Engineer: The surface this nanobody covers is a helix and a neighbouring strand, with the loops around them, on a flavodoxin from Methanobacteriaceae.

The target sequence is: MKTAIIYVSSHHGNTKKVLDVMAYSNDIDLLKISEAKKTDFSVYDAIGFASGIYFHKFHKGIEKLASEIDLTGKKVFTVYTCGINYINYARGIQKTIRSQDCEFIGGFSCRGYDTYGFFEKIGGIAKNHPNEKDFRKAREFIKNNLR

The starting nanobody is: QVQLVETGGGLVQPGGSLRLSCTASGFIDGIQNERWVRQAPGKGLEWLSGINLNDGSTTYADSVKGRFTISRDNAKNTLYLQMNSLQPDDTAVYFCAAKIAIIDPFGGEPTVHIYWGQGTQVTVSS

Modelled complex:
């Protein structure tokens, strides 16, 4: 199953670390927003949308691409990392995905080291994330959903 | 840290053939797969063909299946694209690209990168 994951990863690179684990030894291309805007997605069977979470939201550029790319007939999933993982921060982008004629196959999330905003003043949170347990779950998510 | 250089582009008449080459240098031990991609004027990047370096398997886009053949000389670290029965709508810049995993020697998680060549122009014209 040929897969593209369109991503933004900033801050401490938490999202990219998870994506590298997902893409290692799998048929997954990791595309930045700028690359995705130039890409013909017809060859891809599955599309992932990935971002770090700031102000309780997916990156707006990723949400925009989810509305612009023709997802018809594709398997679609989301990936995010966040400082505190207590709500579904992908709710908005998943609504956009579900509004298209595609198969939403799930979302992966985990914590990541976060010094954004107030967290910088206290030395950050989730310093030990992503960790090996997170990476194992990321590998299992791919295995279970993108055979 | 990886350099990819395409050669073999040029002008050819409809029905003609060309062979593209892409030579990899630098940190090549981590290459997992290689592919050919093209960009016609005013269009997006179209994936054409790929080869998995682990098992040698090849895949093709429907638009080129039967006309294009991907191959690799592992001793020379050179990827090839044999293009037959070329038509005007095959006119594009052709890029090779490589997916590379860099393994942390101290047991950390790998990083994955895509490196691109500079591209070579193929023009199919009467």
């Amino acid at each position: 199953m040929k897969t593209a994951i369109i991503y933004v990863s900033s801050h401490h690179g938490n999202t990219k670390k998870v994506l590298d684990v997902m893409a290692y030894s799998n048929d997954i291309d990791l595309l930045k927003i700028s690359e995705a805007k130039k890409t013909d997605f017809s060859v891809y069977d599955a599309i992932g949308f990935a971002s770090g979470i700031y102000f309780h939201k997916f990156h707006k550029g990723i949400e925009k691409l989810a509305s612009e790319i023709d997802l018809t007939g594709k398997k679609v999933f989301t990936v995010y990392t966040c400082g505190i993982n207590y709500i579904n921060y992908a709710r908005g982008i998943q609504k956009t995905i579900r509004s298209q004629d595609c198969e939403f196959i799930g979302g992966f999330s985990c914590r990541g080291y976060d010094t954004y905003g107030f967290f910088e003043k206290i030395g950050g949170i989730a310093k030990n994330h992503p960790n090996e347990k997170d990476f194992r779950k990321a590998r299992e998510f791919i295995k279970n959903n993108l055979r | 840290q990886v350099q990819l250089v395409e050669t073999g582009g040029g002008l050819v008449q409809p029905g003609g053939s060309l062979r593209l080459s892409c030579t990899a240098s630098g940190f090549i031990d981590g290459i997992q797969n290689e592919r050919w991609v093209r960009q016609a004027p005013g269009k997006g990047l179209e994936w054409l063909s790929g080869i998995n370096l682990n098992d040698g398997s090849t895949t093709y886009a429907d638009s080129v299946k039967g006309r294009f053949t991907i191959s690799r000389d592992n001793a020379k670290n050179t990827l090839y694209l044999q293009m037959n029965s070329l038509q005007p709508d095959d006119t594009a810049v052709y890029f090779c690209a490589a997916k590379i995993a860099i393994i942390d020697p101290f047991g950390g998680e790998p990083t994955v990168h895509i490196y691109w060549g500079q591209g070579t122009q193929v023009t199919v014209s009467s």

Analyst: Every structure and binding outcome here comes from computation, not experiment. Numbering runs sequentially along each chain, with no antibody scheme. The target's helix presents K16, D20, V21, A23 and Y24, and its strand carries I28, D29 and L30. The binder's CDR3 loop lies across both, while its framework L45 makes backbone hydrogen bonds with target K38 and D40, and W47 rests against target K2 and V43.

Engineer: What is the expected outcome of G30->S with N33->E, relative to the starting nanobody?

Analyst: Binding is likely comparable, so neither mutation is kept. These CDR1 positions have no consistent contact with the target before or after, which may be why they tolerate a hydroxyl and a negative charge. Elsewhere, binder K99 and I114 stop packing against target A23 and D29, respectively, at no evident cost.

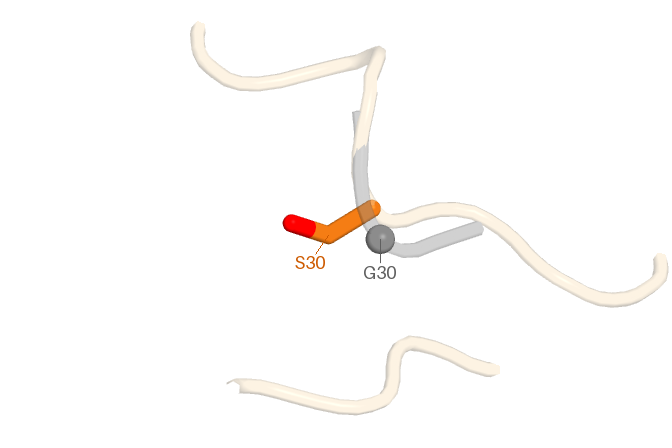
G30->S is shown with the old residue gray and the new one orange; target residues, blue in close-ups, are too distant to appear. These views use one predicted model apiece and draw its polar contacts as dashes; the text follows the consensus of the predictions, so the two can differ.

Engineer: Does E109->D compromise binding?

Analyst: No, it is predicted to match the start, which remains the best design so far. In CDR3, E109 lies against target V21 and F135 and forms a salt bridge with R139, but also sits near the negative E132. The shorter aspartate only grazes F135. Binder L45 and T111 gain packing against target K38 and D20, while K99 loses its packing against target A23. These changes may cancel, or the salt bridge may contribute little.

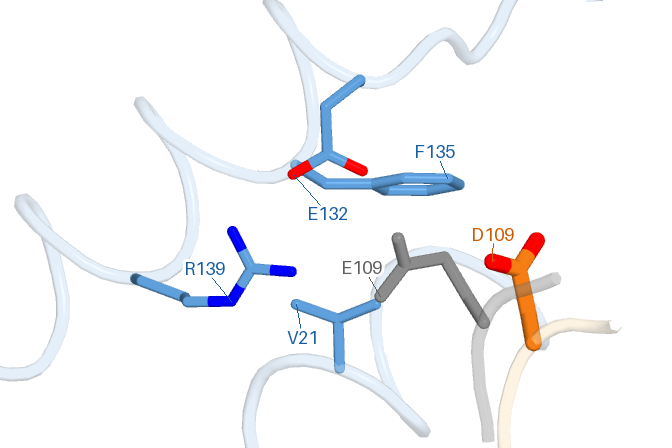
E109->D is shown with target V21, E132, F135 and R139.

Engineer: What's the verdict on A101->Y?

Analyst: Unfavourable, with far weaker predicted binding. A101 in CDR3 sets its methyl group against target Y24. With tyrosine, the binder has no reliable placement, so its new contacts are unknown. A large ring plausibly cannot fit where the methyl does.

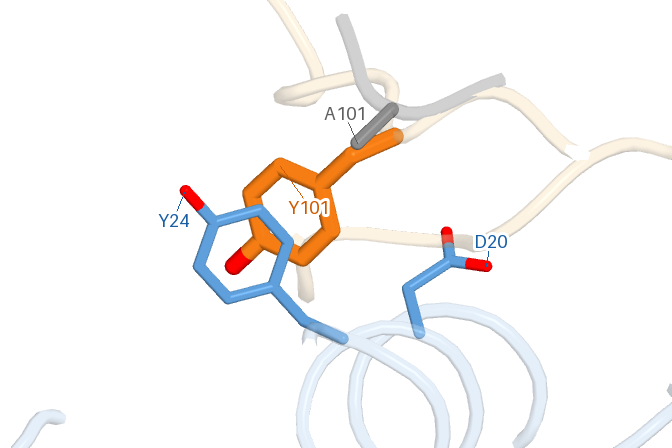
A101->Y is overlaid on the earlier pose beside target D20 and Y24.

Engineer: Is binding lost with R35->N and A101->K together?

Analyst: Yes, predicted binding declines sharply, and the pose becomes uncertain. R35 in CDR1 forms a salt bridge with target D29, which a short, neutral asparagine cannot reproduce. Lysine meanwhile brings length and charge to alanine's place against target Y24. Either mutation could be responsible, or both.

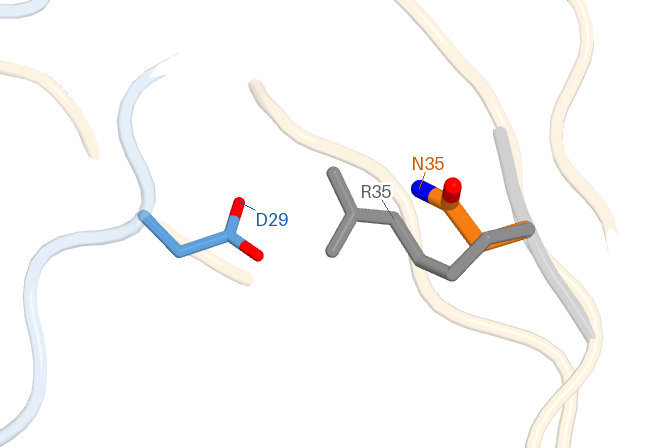
R35->N is overlaid on the earlier pose beside target D29.

Engineer: Is P110->K with V112->Y a gain-of-affinity pair?

Analyst: No, it greatly reduces predicted affinity and leaves no dependable pose. Both CDR3 residues lie on the target helix: P110 touches Y24, while V112 nestles against D20, A23 and Y24 and makes backbone hydrogen bonds to K16 and D20. Losing proline's rigidity or enlarging valine could upset that fit, but this variant cannot separate the two.

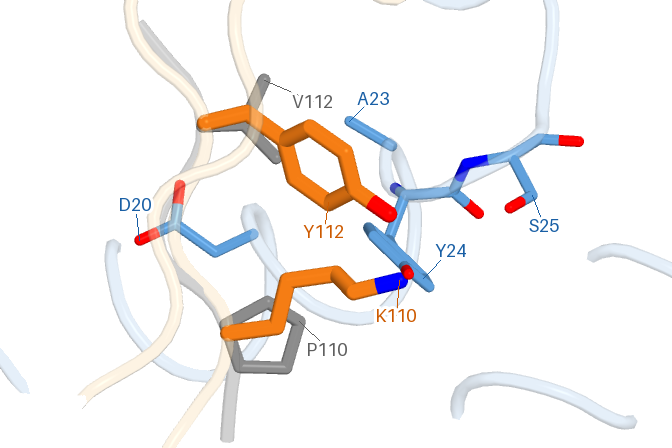
V112->Y and P110->K are overlaid on the earlier pose with target D20, A23, Y24 and S25.

Engineer: What's the effect of R35->Y?

Analyst: Negative, and strongly so in the prediction. Here R35 changes alone, and the binder no longer settles convincingly on the target. Tyrosine offers bulk but no positive charge for target D29, which suggests that the salt bridge matters, although the ring may also fit poorly.

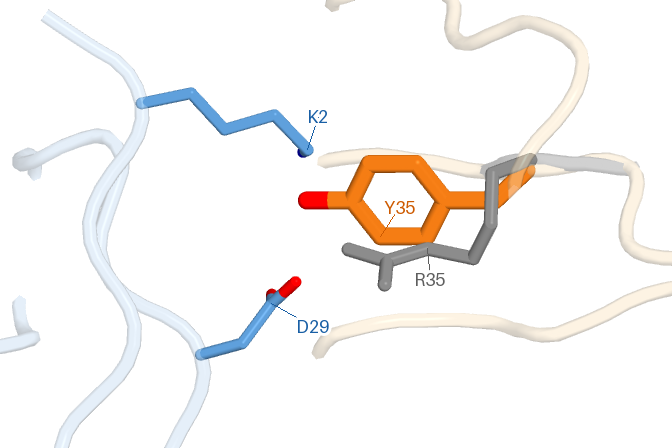
R35->Y is overlaid on the earlier pose near target K2 and D29.

Engineer: How is P110->H expected to compare with the best design so far?

Analyst: Binding is likely much impaired. Proline rests against the ring of target Y24 and restricts its own backbone, whereas the histidine variant has no trustworthy pose. My inference is that proline both supplies a compact nonpolar surface and shapes CDR3 to the helix.

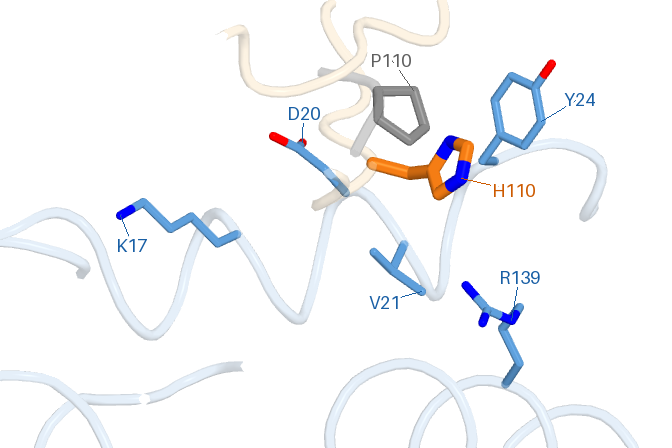
P110->H is overlaid on the earlier pose with target K17, D20, V21, Y24 and R139.

Engineer: Does K99->S compromise binding?

Analyst: Yes, severely, according to the prediction. K99 in CDR3 hydrogen-bonds to the backbone of target A23, N26 and I28 and leans on A23. Lysine's ammonium group suits the carbonyl oxygens exposed where a helix ends. Serine is probably too short to reach them, and the variant's placement is unresolved.

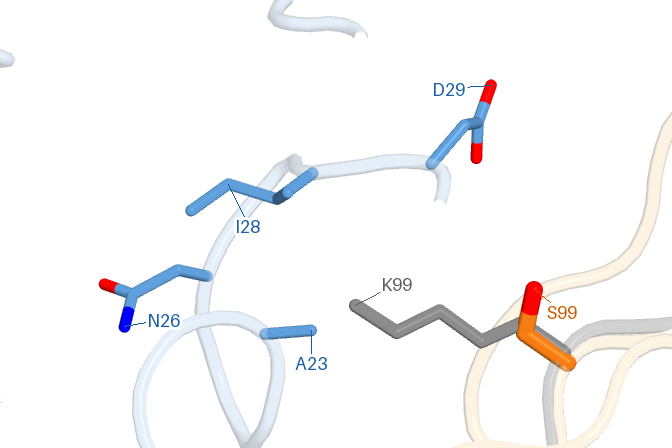
K99->S is overlaid on the earlier pose with target A23, N26, I28 and D29.

Engineer: And the verdict on K99->I?

Analyst: Unfavourable: modelled binding is far weaker, with no clear pose. Isoleucine retains hydrocarbon bulk, but its side chain cannot donate hydrogen bonds to the target backbone. Taken with serine, it suggests that this position needs both reach and a charged, hydrogen-bonding tip.

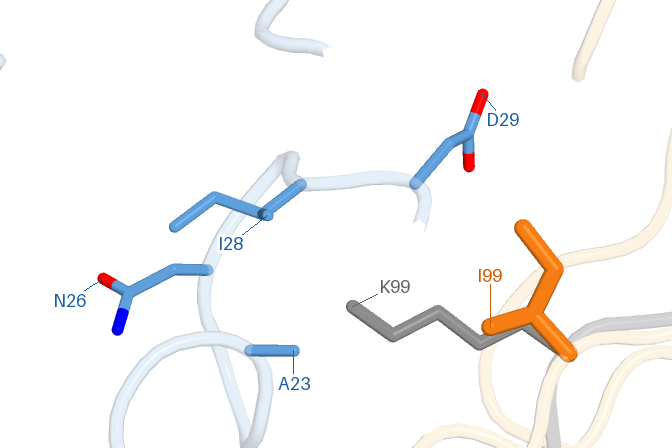
K99->I is overlaid on the earlier pose with target A23, N26, I28 and D29.

Engineer: Is binding lost with H113->D?

Analyst: No, predicted binding improves over the start, and this becomes the best design so far. H113 in CDR3 has no steady partner, whereas aspartate forms a salt bridge with target K16. Matching that positive charge plausibly explains the gain. Elsewhere, binder L45 now packs against target K38, and binder R35 comes near the similarly charged target K2.

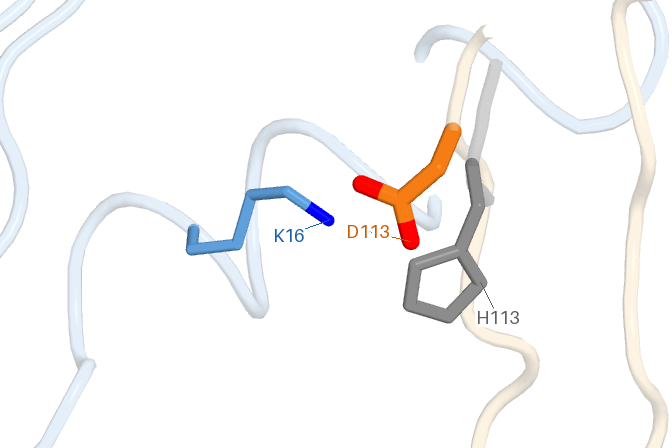
H113->D is shown with target K16.

Engineer: With D113 carried forward, is Q32->L a gain-of-affinity mutation?

Analyst: No, computed affinity falls steeply. Q32 in CDR1 hydrogen-bonds to the backbone of target Y24. Leucine is of similar size but lacks the amide, so losing that bond is a reasonable explanation, though the new pose is too uncertain to inspect.

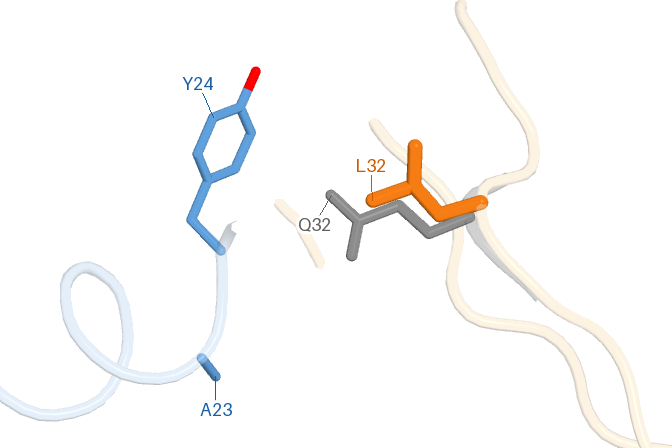
Q32->L is overlaid on the earlier pose beside target A23 and Y24.

Engineer: What's the effect of Q32->I with T111->K?

Analyst: Negative, with far poorer predicted binding and no reliable placement. Isoleucine also removes the amide that can bond to target Y24. T111 in CDR3 only brushes target D20, and although lysine might pair with that acid, no rescue is apparent. The change at 32 could suffice, but lysine's own effect is unknown.

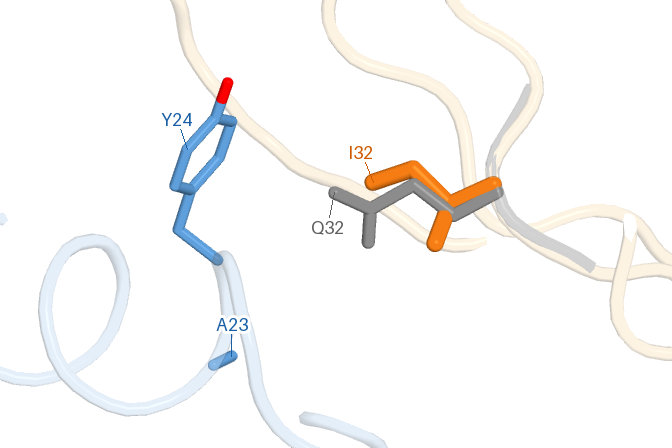
Q32->I is overlaid on the earlier pose beside target A23 and Y24.

Engineer: What is the expected outcome of G107->T with I114->F?

Analyst: Binding is likely improved, and both CDR3 mutations join D113 in the best design so far. I114 lies against target D29, and phenylalanine extends that contact to L30. Position 107 has no lasting target contact either way. Binder P110 gains packing against target V21, while binder E109 loses its contact with V21, its salt bridge to R139 and its closeness to E132. The broader ring covering more of the strand is an appealing explanation, but neither mutation is tested alone.

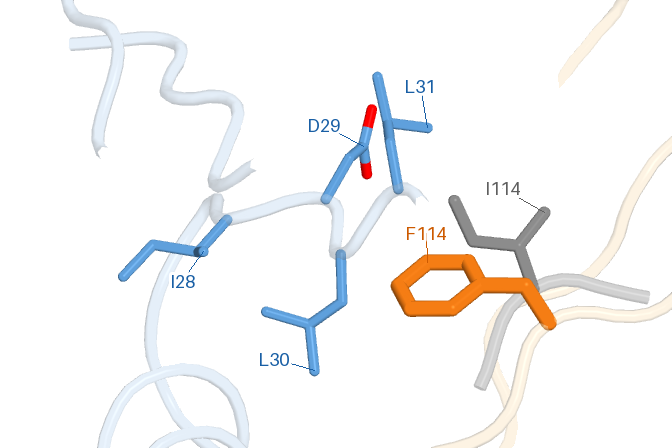
I114->F is shown with target I28, D29, L30 and L31.

Engineer: Does R35->N with F114->W compromise binding relative to that design?

Analyst: Yes, predicted binding suffers greatly, and no convincing pose emerges. Asparagine removes the charge that pairs with target D29, and tryptophan may crowd the spot where phenylalanine meets D29 and L30. The other variants lacking R35 also fare badly, so this does not show that tryptophan itself is unsuitable.

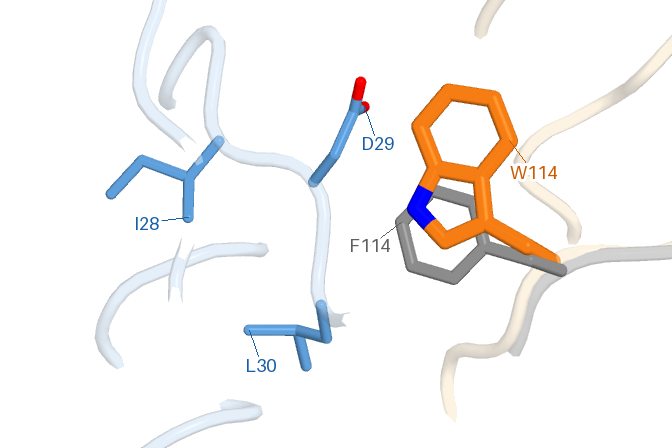
F114->W is overlaid on the earlier pose with target I28, D29 and L30.

Engineer: What's the verdict on I102->K?

Analyst: Favourable: computed binding improves, so K102 joins the best design so far. At this CDR3 position, isoleucine and lysine both merely skim target Y24, and no other contact changes. The contacts do not explain the gain.

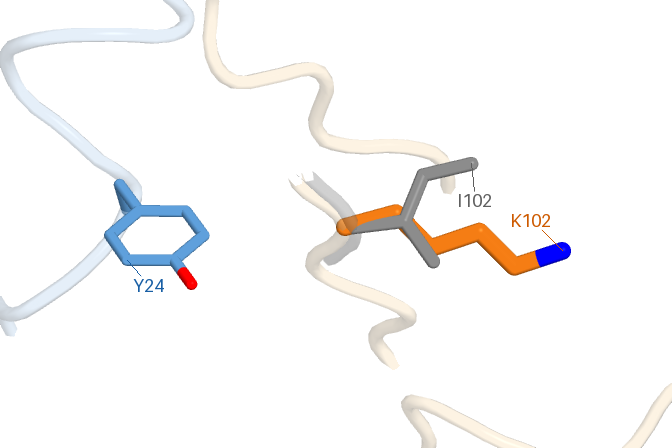
I102->K is shown with target Y24.

Engineer: Is binding lost when V112->Y is the only change to that design?

Analyst: Yes, modelled binding declines heavily, and the pose is unreliable. Valine fits against target D20, A23 and Y24, close enough for backbone hydrogen bonds to K16 and D20. Tyrosine probably pushes the loop off the helix. With P110 intact, this variant shows that the change at 112 is enough to cause a predicted loss.

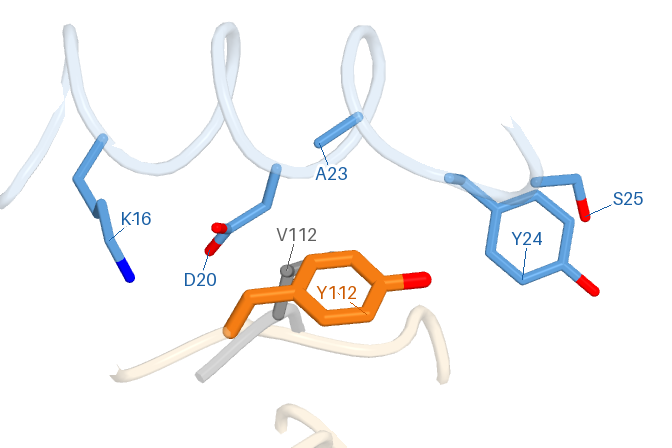
V112->Y is shown with target K16, D20, A23, Y24 and S25.

Engineer: Is V112->Q a gain-of-affinity mutation?

Analyst: No, expected affinity is much lower, again without a settled pose. Glutamine is slimmer than tyrosine, yet still longer and more polar than valine. Both results suggest that the patch at target A23 and Y24 prefers a compact, nonpolar side chain.

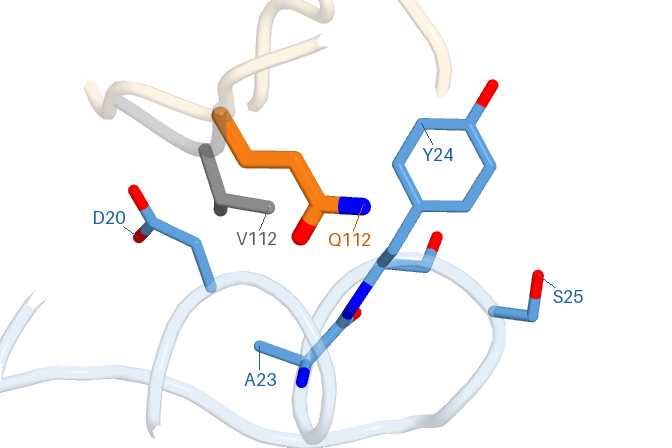
V112->Q is overlaid on the earlier pose with target D20, A23, Y24 and S25.

Engineer: Which design ranks highest overall?

Analyst: The one carrying I102->K, G107->T, H113->D and I114->F. Its predicted binding is far better than the start's, and its interface is modelled with confidence.

Its sequence is: QVQLVETGGGLVQPGGSLRLSCTASGFIDGIQNERWVRQAPGKGLEWLSGINLNDGSTTYADSVKGRFTISRDNAKNTLYLQMNSLQPDDTAVYFCAAKIAKIDPFTGEPTVDFYWGQGTQVTVSS

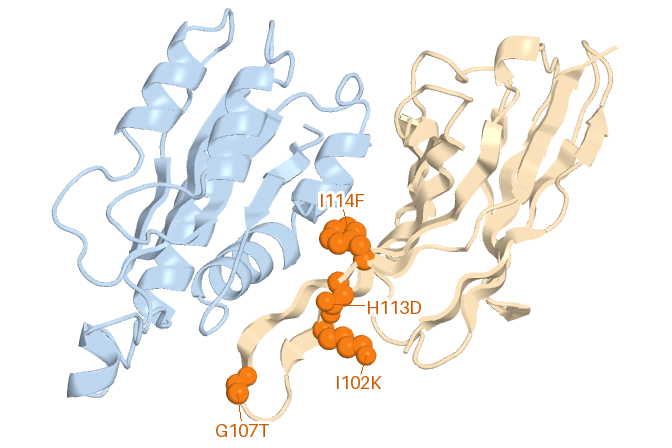
The final complex shows the target in pale blue and the binder in pale orange, with side chains that differ from the start as orange spheres.

Engineer: What does this target want from a binder?

Analyst: The predictions favour compact, nonpolar side chains around target Y24, supplied by binder A101, P110 and V112, with I103 also packing there in the final design. They favour polar groups with reach, Q32 and K99, for the target backbone near the helix end, and a positive R35 opposite target D29. Framework L45 and W47 also carry contacts, though neither is varied.

They also favour aspartate at binder 113, although its salt bridge to target K16 is not among the final design's steady contacts. Phenylalanine at 114, against target D29 and L30, is favoured in combination with T107, and lysine at 102 is favoured for no clear structural reason. Binder positions 30, 33 and 109 tolerate the mutations tried. The predictions argue against larger side chains at 101, 110 and 112, and against giving up the amide at 32 or the long, positive side chains at 35 and 99.